Biochemist: The target is Gp19 from Loessnervirus, with this sequence: MERDYIKARDLTPGDVILLRGDWRRVTKIWLHHSSPYNKIHTVRENESDKAIALFEKIPLDFVLGRKPVQVTKQVHFCSAIDEMVVLKQAIEQYDEANALPPKVQLTNTNFEIDAVVVQRECHEKMMASFNRLKNSMNAVQKP

The starting design is an 81-residue minibinder: SSERFDPSFDPEEFSEFIDTLQFQLEASGASPELREKLRALRAAFNAAVAAERAGDGYSPEERRRLFRNFRRALRDVLAAA

The two are predicted to dock like this:
């Protein structure tokens, strides 16, 4: 993977930078116009925004290795569009599960399961999809 | 049976998600149709949250209906995006 270089003052949320030997995604930035530092939170590149963040104070003119912004933006934008489709389908599946009778017969068997099991599984998938979409959209968001 | 989008539902977090979603879709050139669906989503969300906060003021069936309406409004926005 090619990398480019960016000054800390130019970082935006969603940038993936090389910090302490790891690729980390910027989740929050506090920049005050009179501060000599950019204060940032990062998580590992593929972690949720709710993961334990690394806090850094970085001088504004410090140069960081970064994954190219256009590639990162394209990946997040494509992921967000795809995840919108997945979340739509997950909502539909959950609504269908809520319409099930209390007992559901498994196809081609005499076994029955509680509809609650199906409902819980669909709910978990829907919430996971929601969280992935939220993370993708937050990665594109600018302060 | 689950009545909510998430049992640990946080109205402020979800409101922020709707704001972010609206910003991204409008920045991409939202149609009048999509903008109306976004308004409907906001209204459905507010109704579901109000029912949740009202406690015994709403029956379980009414709360389930309002959260289902909210989920469908979100689905409609996502389908139109």
């Amino acid at each position: 993977m090619e990398r480019d270089y960016i000054k800390a003052r130019d970082l935006t949320p969603g940038d993936v930078i090389l910090l302490r030997g790891d690729w980390r995604r910027v989740t929050k930035i506090w920049l005050h116009h009179s501060s000599p530092y950019n204060k940032i939170h990062t998580v590992r590149e593929n972690e949720s925004d709710k993961a334990i963040a690394l806090f850094e104070k970085i001088p504004l003119d410090f140069v960081l290795g970064r994954k190219p912004v256009q590639v990162t933006k394209q990946v997040h934008f494509c992921s967000a569009i795809d995840e919108m489709v997945v979340l739509k389908q997950a909502i539909e599946q959950y609504d269908e599960a809520n319409a099930l009778p209390p007992k559901v017969q498994l196809t081609n068997t005499n076994f029955e399961i509680d509809a609650v099991v199906v409902q819980r599984e669909c709910h978990e998938k829907m919430m996971a999809s929601f969280n992935r979409l939220k993370n993708s959209m937050n990665a594109v968001q600018k302060p | 049976s689950s009545e909510r989008f998430d049992p640990s539902f946080d109205p402020e977090e979800f409101s922020e998600f709707i704001d972010t979603l609206q910003f991204q879709l409008e920045a991409s050139g939202a149609s009048p149709e999509l903008r109306e669906k976004l308004r409907a989503l906001r209204a459905a969300f507010n109704a579901a949250v109000a029912a949740e906060r009202a406690g015994d003021g709403y029956s379980p069936e009414e709360r389930r209906r309002l959260f289902r309406n909210f989920r469908r409004a979100l689905r409609d926005v996502l389908a139109a995006a």

How does it sit on the target?

Structural biologist: All the structures and binding effects here are predictions, not measurements. The binder lays helices 1 and 3 against a helical surface. On helix 1, F17 nestles among target F130, L133, K134 and M137, while E13 forms a salt bridge with target K134. On helix 3, L78 rests on target M84, L87 and K88, and R71 pairs with target D95. The binder's N-terminal loop adds backbone hydrogen bonds to target Y94 and H123.

Biochemist: Call the best design so far the parent. What happens when it takes F17I and R75D?

Structural biologist: Predicted affinity decreases, and the variant has no reliable placement. Isoleucine probably covers less of the target's F130 patch than the ring does. R75 lies against target I91 and E92, so aspartate there could bring two negative charges together.

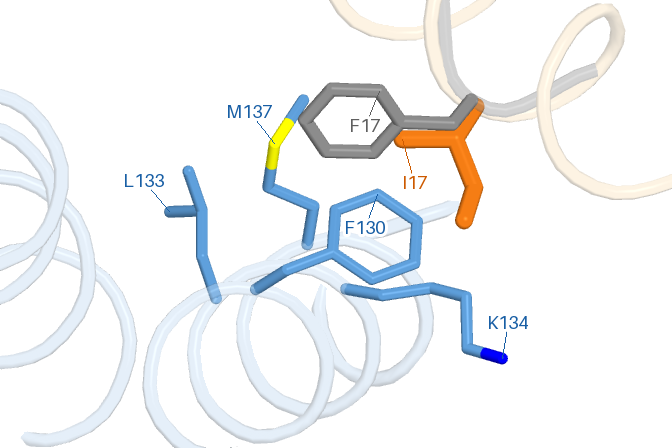
F17I with the variant overlaid on the parent's pose, showing the old side chain in gray, the new in orange, and target F130, L133, K134 and M137 in blue. The close-ups each come from a single predicted structure, whose polar contacts are dashed; the text goes by what most predictions agree on, which may be fewer bonds.

Biochemist: What about F17D with L25F, both in helix 1?

Structural biologist: That variant underperforms in silico, and its binding mode is uncertain. Aspartate would put a charge into the largely nonpolar site of F17, which is usually costly. L25 only grazes target M84, and what a ring does there is unclear.

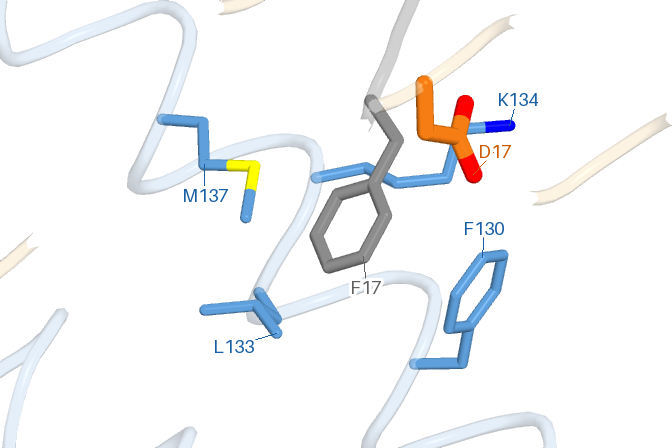
F17D beside target F130, L133, K134 and M137.

Biochemist: And S2E in the loop with L78F in helix 3?

Structural biologist: Predicted affinity decreases, with no dependable pose to inspect. S2 bonds to target Y94 through the backbone, which glutamate could in principle preserve. Phenylalanine may fit less well than leucine against target M84, L87 and K88.

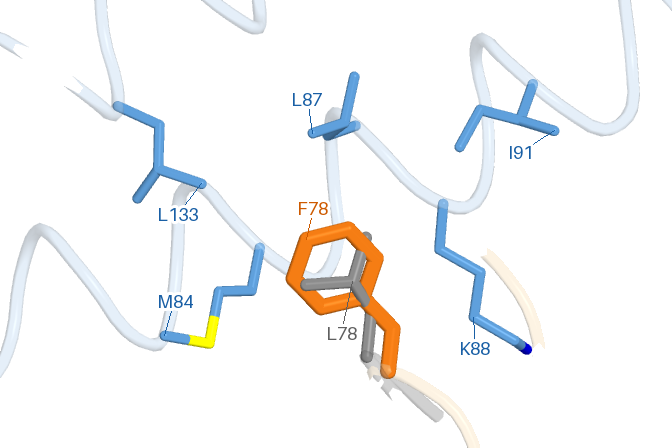
L78F with target M84, L87, K88, I91 and L133.

Biochemist: How do L25M and A79Q fare?

Structural biologist: They underperform in silico. In the parent, L25 skims target M84, and A79, near the end of helix 3, touches target K88. Both replacements are longer and more flexible, but the variant cannot be placed confidently, so contacts offer no explanation.

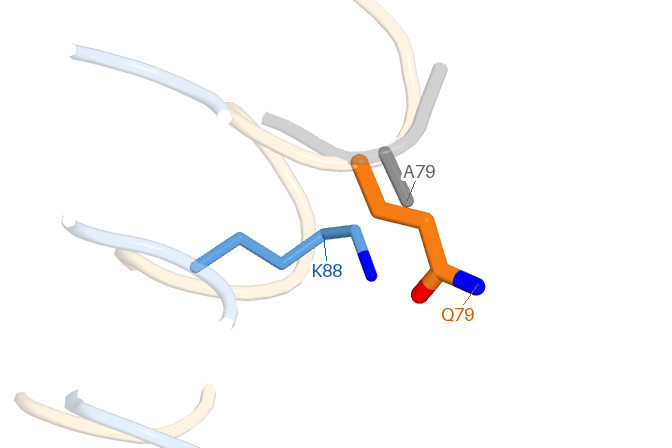
A79Q next to target K88.

Biochemist: Suppose F17H comes with R72Q in helix 3.

Structural biologist: Predicted affinity decreases, and the pose is unresolved. Histidine keeps a ring, but a smaller, more polar one that may suit target F130 and L133 poorly. R72Q also removes a positive charge that only brushes target D95.

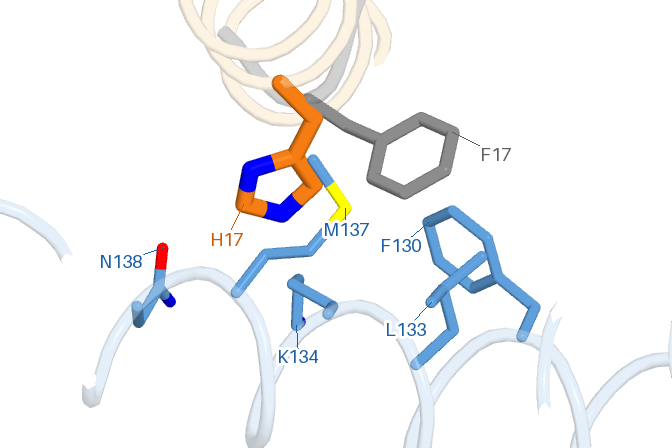
F17H overlaid on the parent's pose, near target F130, L133, K134 and M137.

Biochemist: What do E3W in the loop and Q24I in helix 1 do?

Structural biologist: This variant far outperforms the parent in silico and replaces it. E3 hardly reaches target Y94, whereas W3 rests against it. I24 keeps glutamine's contact with target M137 and adds target F77, and binder F23 now meets target Q141. Better burial of nonpolar surface is a likely reason, though neither substitution can be credited alone.

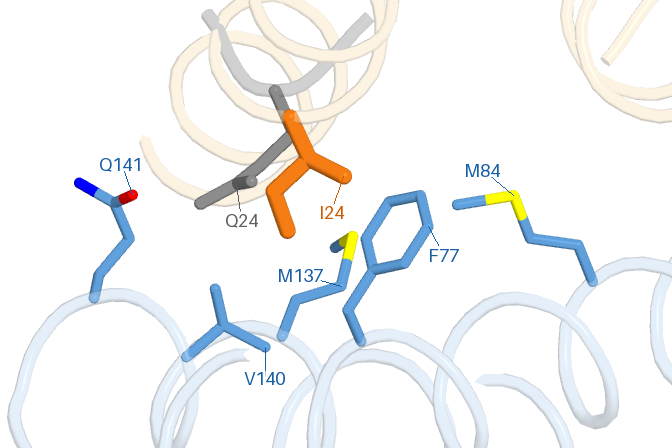
Q24I among target F77, M84, M137, V140 and Q141.

Biochemist: On that parent, what about P7R and T20Q?

Structural biologist: Predicted affinity increases, and both are carried forward. In the loop, P7 touches target H123, while R7 finds no lasting partner. In helix 1, Q20 retains threonine's contact with target M137, reaches target Q141 and hydrogen-bonds to target N138. The longer amide seems suited to this polar rim, although removing proline may also matter.

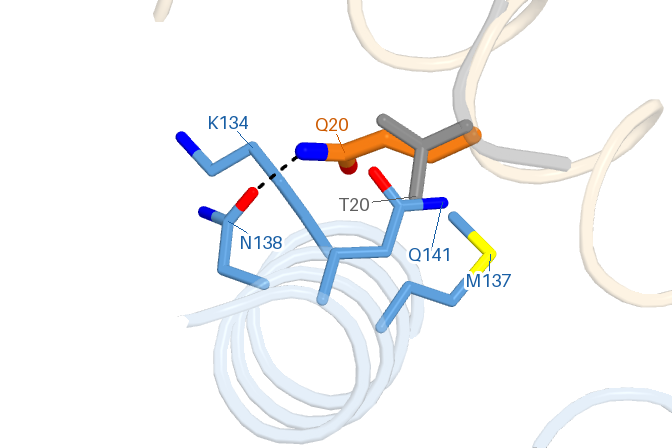
T20Q with target K134, M137, N138 and Q141.

Biochemist: How does helix 3 respond to R71F and A79R?

Structural biologist: The variant underperforms in silico. F71 lies against target I91, M126, M127 and F130, but gives up arginine's contact with target Y94 and its salt bridge to D95. R79 keeps target K88 and pairs with target E92, and binder F67 and R68 gain contacts too. The lost D95 pairing may outweigh these additions.

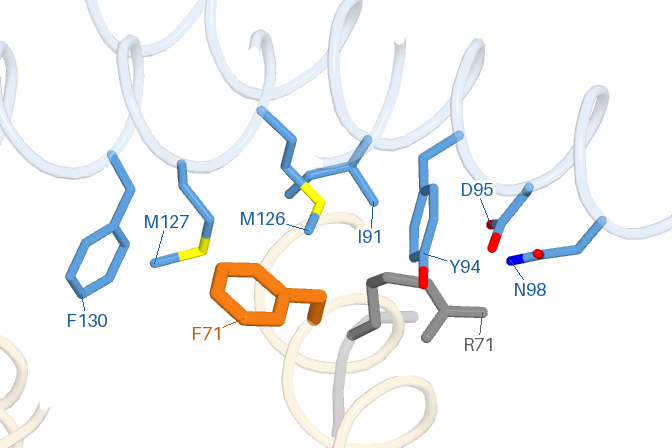
R71F near target I91, Y94, D95, M126, M127 and F130.

Biochemist: And S28R in helix 1 with R75I in helix 3?

Structural biologist: Together they outperform the parent in silico, so this becomes the new parent. S28 scarcely reaches target F77 and I81, while R28 lies against both, plausibly using its long hydrocarbon stem. I75 keeps target I91 and E92 and adds K88, suggesting that this position needs packing more than charge. Elsewhere, binder F5 and E13 gain packing on target H123 and F130 respectively, while R71 leaves target M126.

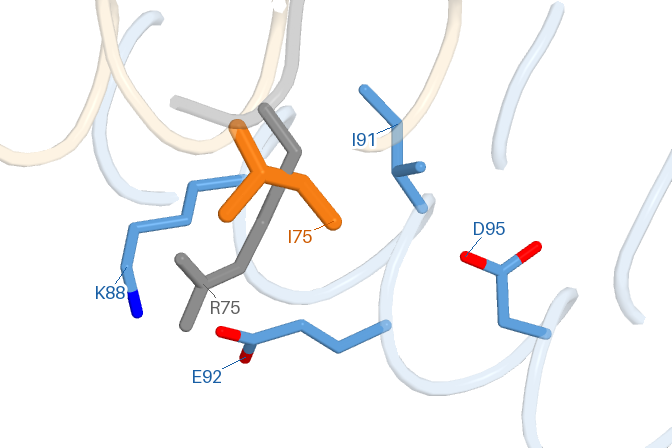
R75I beside target K88, I91, E92 and D95.

Biochemist: What comes of F5P with I24F?

Structural biologist: Predicted affinity decreases. In the loop, P5 still touches target H123 but loses the backbone hydrogen bond to it, along with the contact to target R120. Proline's missing amide hydrogen or its rigidity could explain that. F24 gains target A80 and I81 but loses V140, so the bigger side chain sits differently without necessarily sitting better.

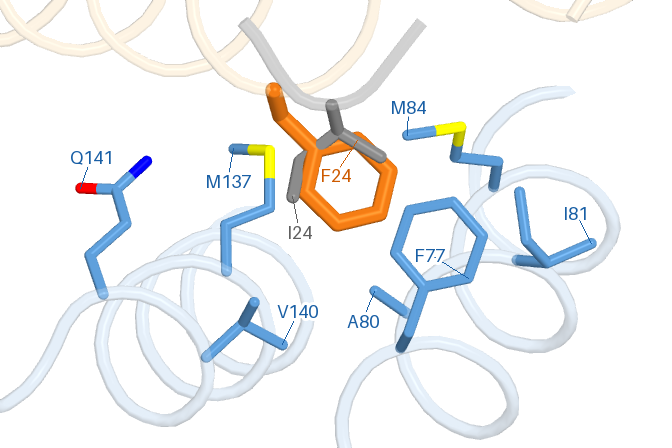
I24F among target F77, A80, I81, M84, M137 and V140.

Biochemist: What about R28A with L78Q?

Structural biologist: Predicted affinity decreases sharply, and no convincing pose emerges. Alanine is probably too short to span target F77 and I81 as R28 does. Glutamine would put a polar amide where L78 covers target M84 and L87. Either change, or both, could be responsible.

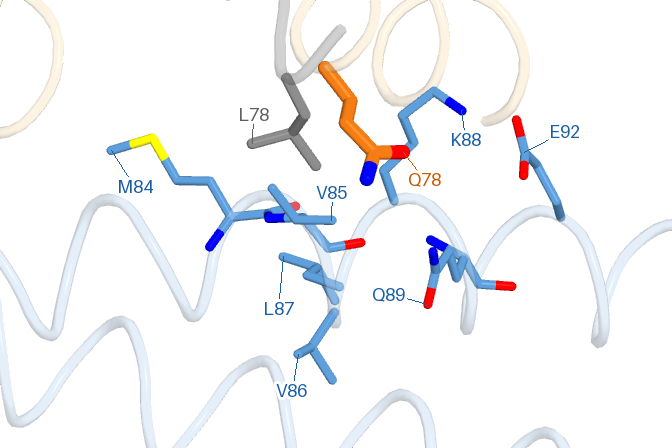
L78Q overlaid on the parent's pose, near target M84, L87, K88 and E92.

Biochemist: And if I24F is paired with L78F?

Structural biologist: The pair underperforms in silico. F24 again trades target V140 for A80 and I81, and F78 adds target L133 to leucine's contacts. Binder Q20 gains a backbone hydrogen bond to target Q141, but I75 loses target E92 and A79 loses target K88. The bulkier rings may be nudging helix 3 out of its seat.

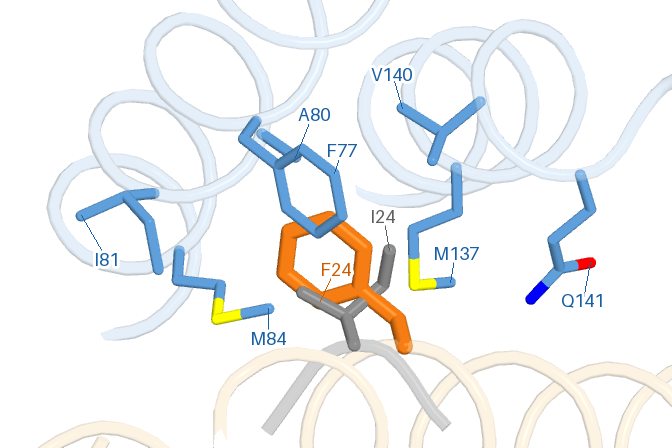
I24F with target F77, A80, I81, M84, M137 and V140.

Biochemist: How about F17L with L78F?

Structural biologist: That underperforms by a wide margin in silico. L17 loses the ring's contact with target K134, while F78 again reaches target L133. Binder I24 and L25 both leave target M84, and I75 leaves target E92. Since the previous variant shares L78F, F17L appears to be a more damaging companion than I24F.

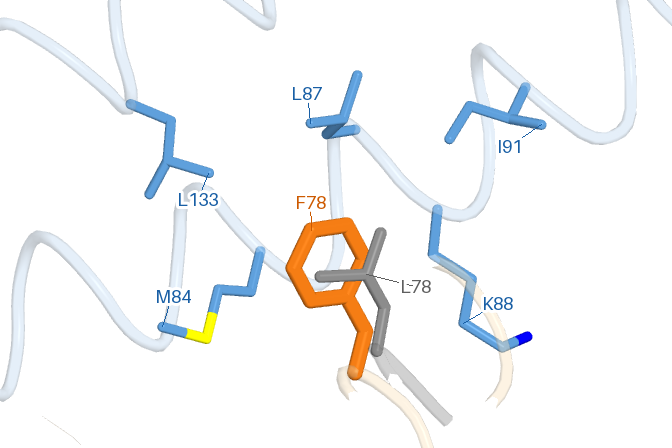
L78F beside target M84, L87, K88, I91 and L133.

Biochemist: What if F17L comes with D6S in the loop?

Structural biologist: There is a large decrease in predicted affinity. Neither D6 nor S6 holds a steady contact. L17 this time keeps target K134 but misses M137, and binder E13, I24 and I75 each lose some packing. Both F17L variants suggest that leucine, although hydrophobic, cannot span the whole site.

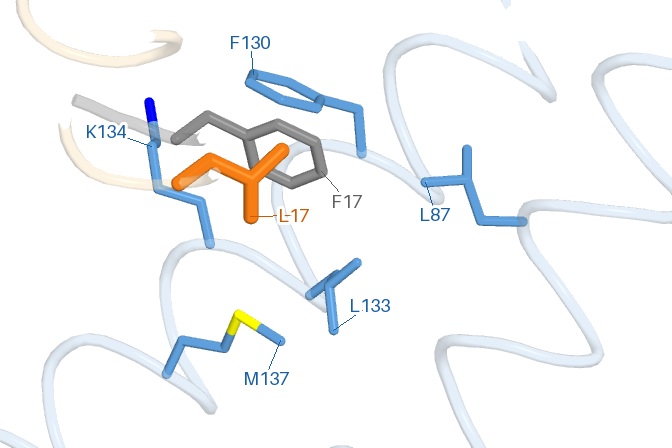
F17L among target L87, F130, L133, K134 and M137.

Biochemist: What do Q20M and L21Y do in helix 1?

Structural biologist: They underperform heavily in silico, leaving the placement in doubt. Methionine cannot reproduce the hydrogen bond from Q20 to target N138. Tyrosine may be too bulky or polar for the space L21 occupies between target M84 and M137.

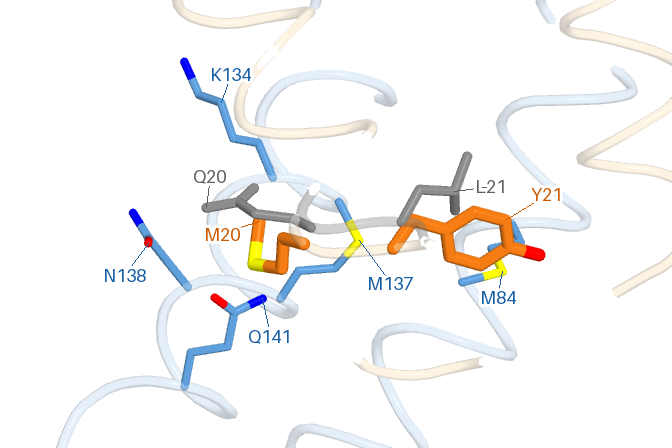
Q20M and L21Y overlaid on the parent's pose, with target M84, K134, M137, N138 and Q141.

Biochemist: And F5H together with A79W?

Structural biologist: Predicted affinity decreases steeply. F5 holds the loop against target R120 and H123, whereas H5 makes no persistent contact. W79, for all its size, only touches target K88 as alanine does, and binder I75 loses that same residue. A loosened loop and crowding on helix 3 are both plausible.

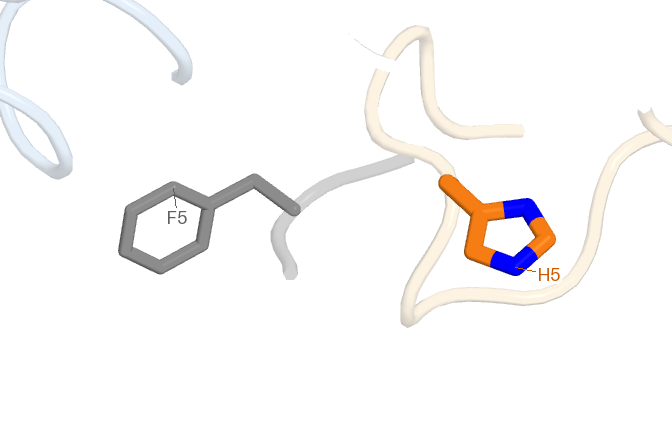
F5H with the parent overlaid on the variant's pose, and no target residue near enough to draw.

Biochemist: How do S1Q at the N terminus and R71M fare?

Structural biologist: The variant greatly underperforms in silico. Position 1 stays marginal, only grazing the target. M71 keeps target I91 but loses Y94 and the D95 salt bridge. Binder R68 picks up that bridge, and W3 and F9 gain contacts, while F5 and I75 lose some. Alongside the R71F variant, this suggests that arginine's combination of charge and packing is hard to replace here.

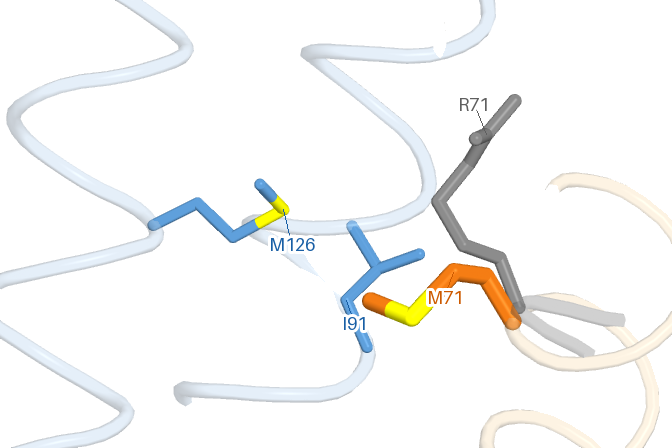
R71M with the parent overlaid on the variant's pose, near target I91 and M126.

Biochemist: What happens with F17Y and I75D?

Structural biologist: Predicted affinity decreases greatly, and the pose is unreliable. Tyrosine adds a hydroxyl that the site around target F130 and L133 may not accommodate. Aspartate would give up the nonpolar packing of I75 on target I91 and could repel target E92.

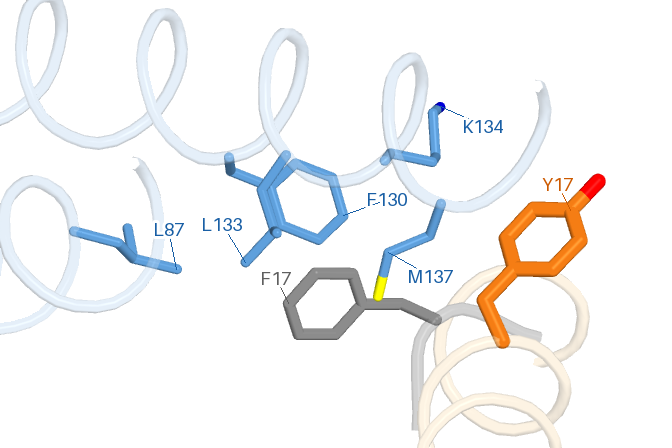
F17Y overlaid on the parent's pose, with target L87, F130, L133, K134 and M137.

Biochemist: What about F5L and I24V?

Structural biologist: This pair underperforms the parent in silico. L5 keeps the backbone hydrogen bond to target H123, but its packing moves from target R120 and H123 to M126. The shorter V24 no longer reaches target V140. Binder R4 and D6 gain backbone hydrogen bonds to target H123, and D6 touches target M127, apparently without making up for what the smaller side chains lose.

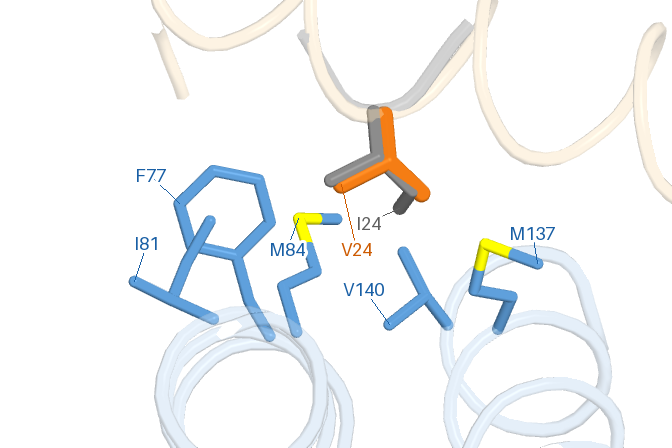
I24V among target F77, I81, M84, M137 and V140.

Biochemist: Which design comes out best overall?

Structural biologist: The one carrying E3W, P7R, T20Q, Q24I, S28R and R75I. It far outperforms the start in silico and has a confidently predicted interface. Its sequence is: SSWRFDRSFDPEEFSEFIDQLQFILEARGASPELREKLRALRAAFNAAVAAERAGDGYSPEERRRLFRNFRRALIDVLAAA

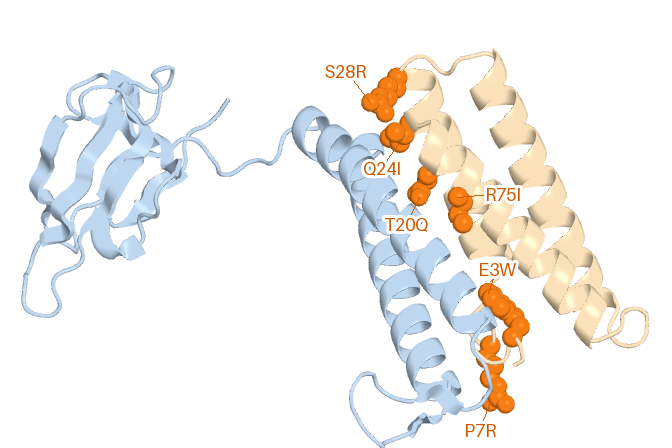
The final complex, with the target pale blue, the binder pale orange and the side chains changed from the start as orange spheres.

Biochemist: What does this target want from a binder?

Structural biologist: The substitutions come in pairs, so individual preferences are inferences. On helix 1, the predictions favor phenylalanine at 17 for the target's F130 patch, with L21 and I24 covering target M84 and M137. They favor an amide at 20 for target N138 and a long side chain at 28 for target F77 and I81. On helix 3, they favor arginine at 71 for target D95, and aliphatic residues at 74, 75 and 78 along target M84 to I91. In the loop, F5 suits target R120 and H123. The predictions disfavor smaller or more polar residues at 17, aspartate at 75, loss of the charge at 71, and bulky rings at 21, 24, 78 or 79, even where contacts are added.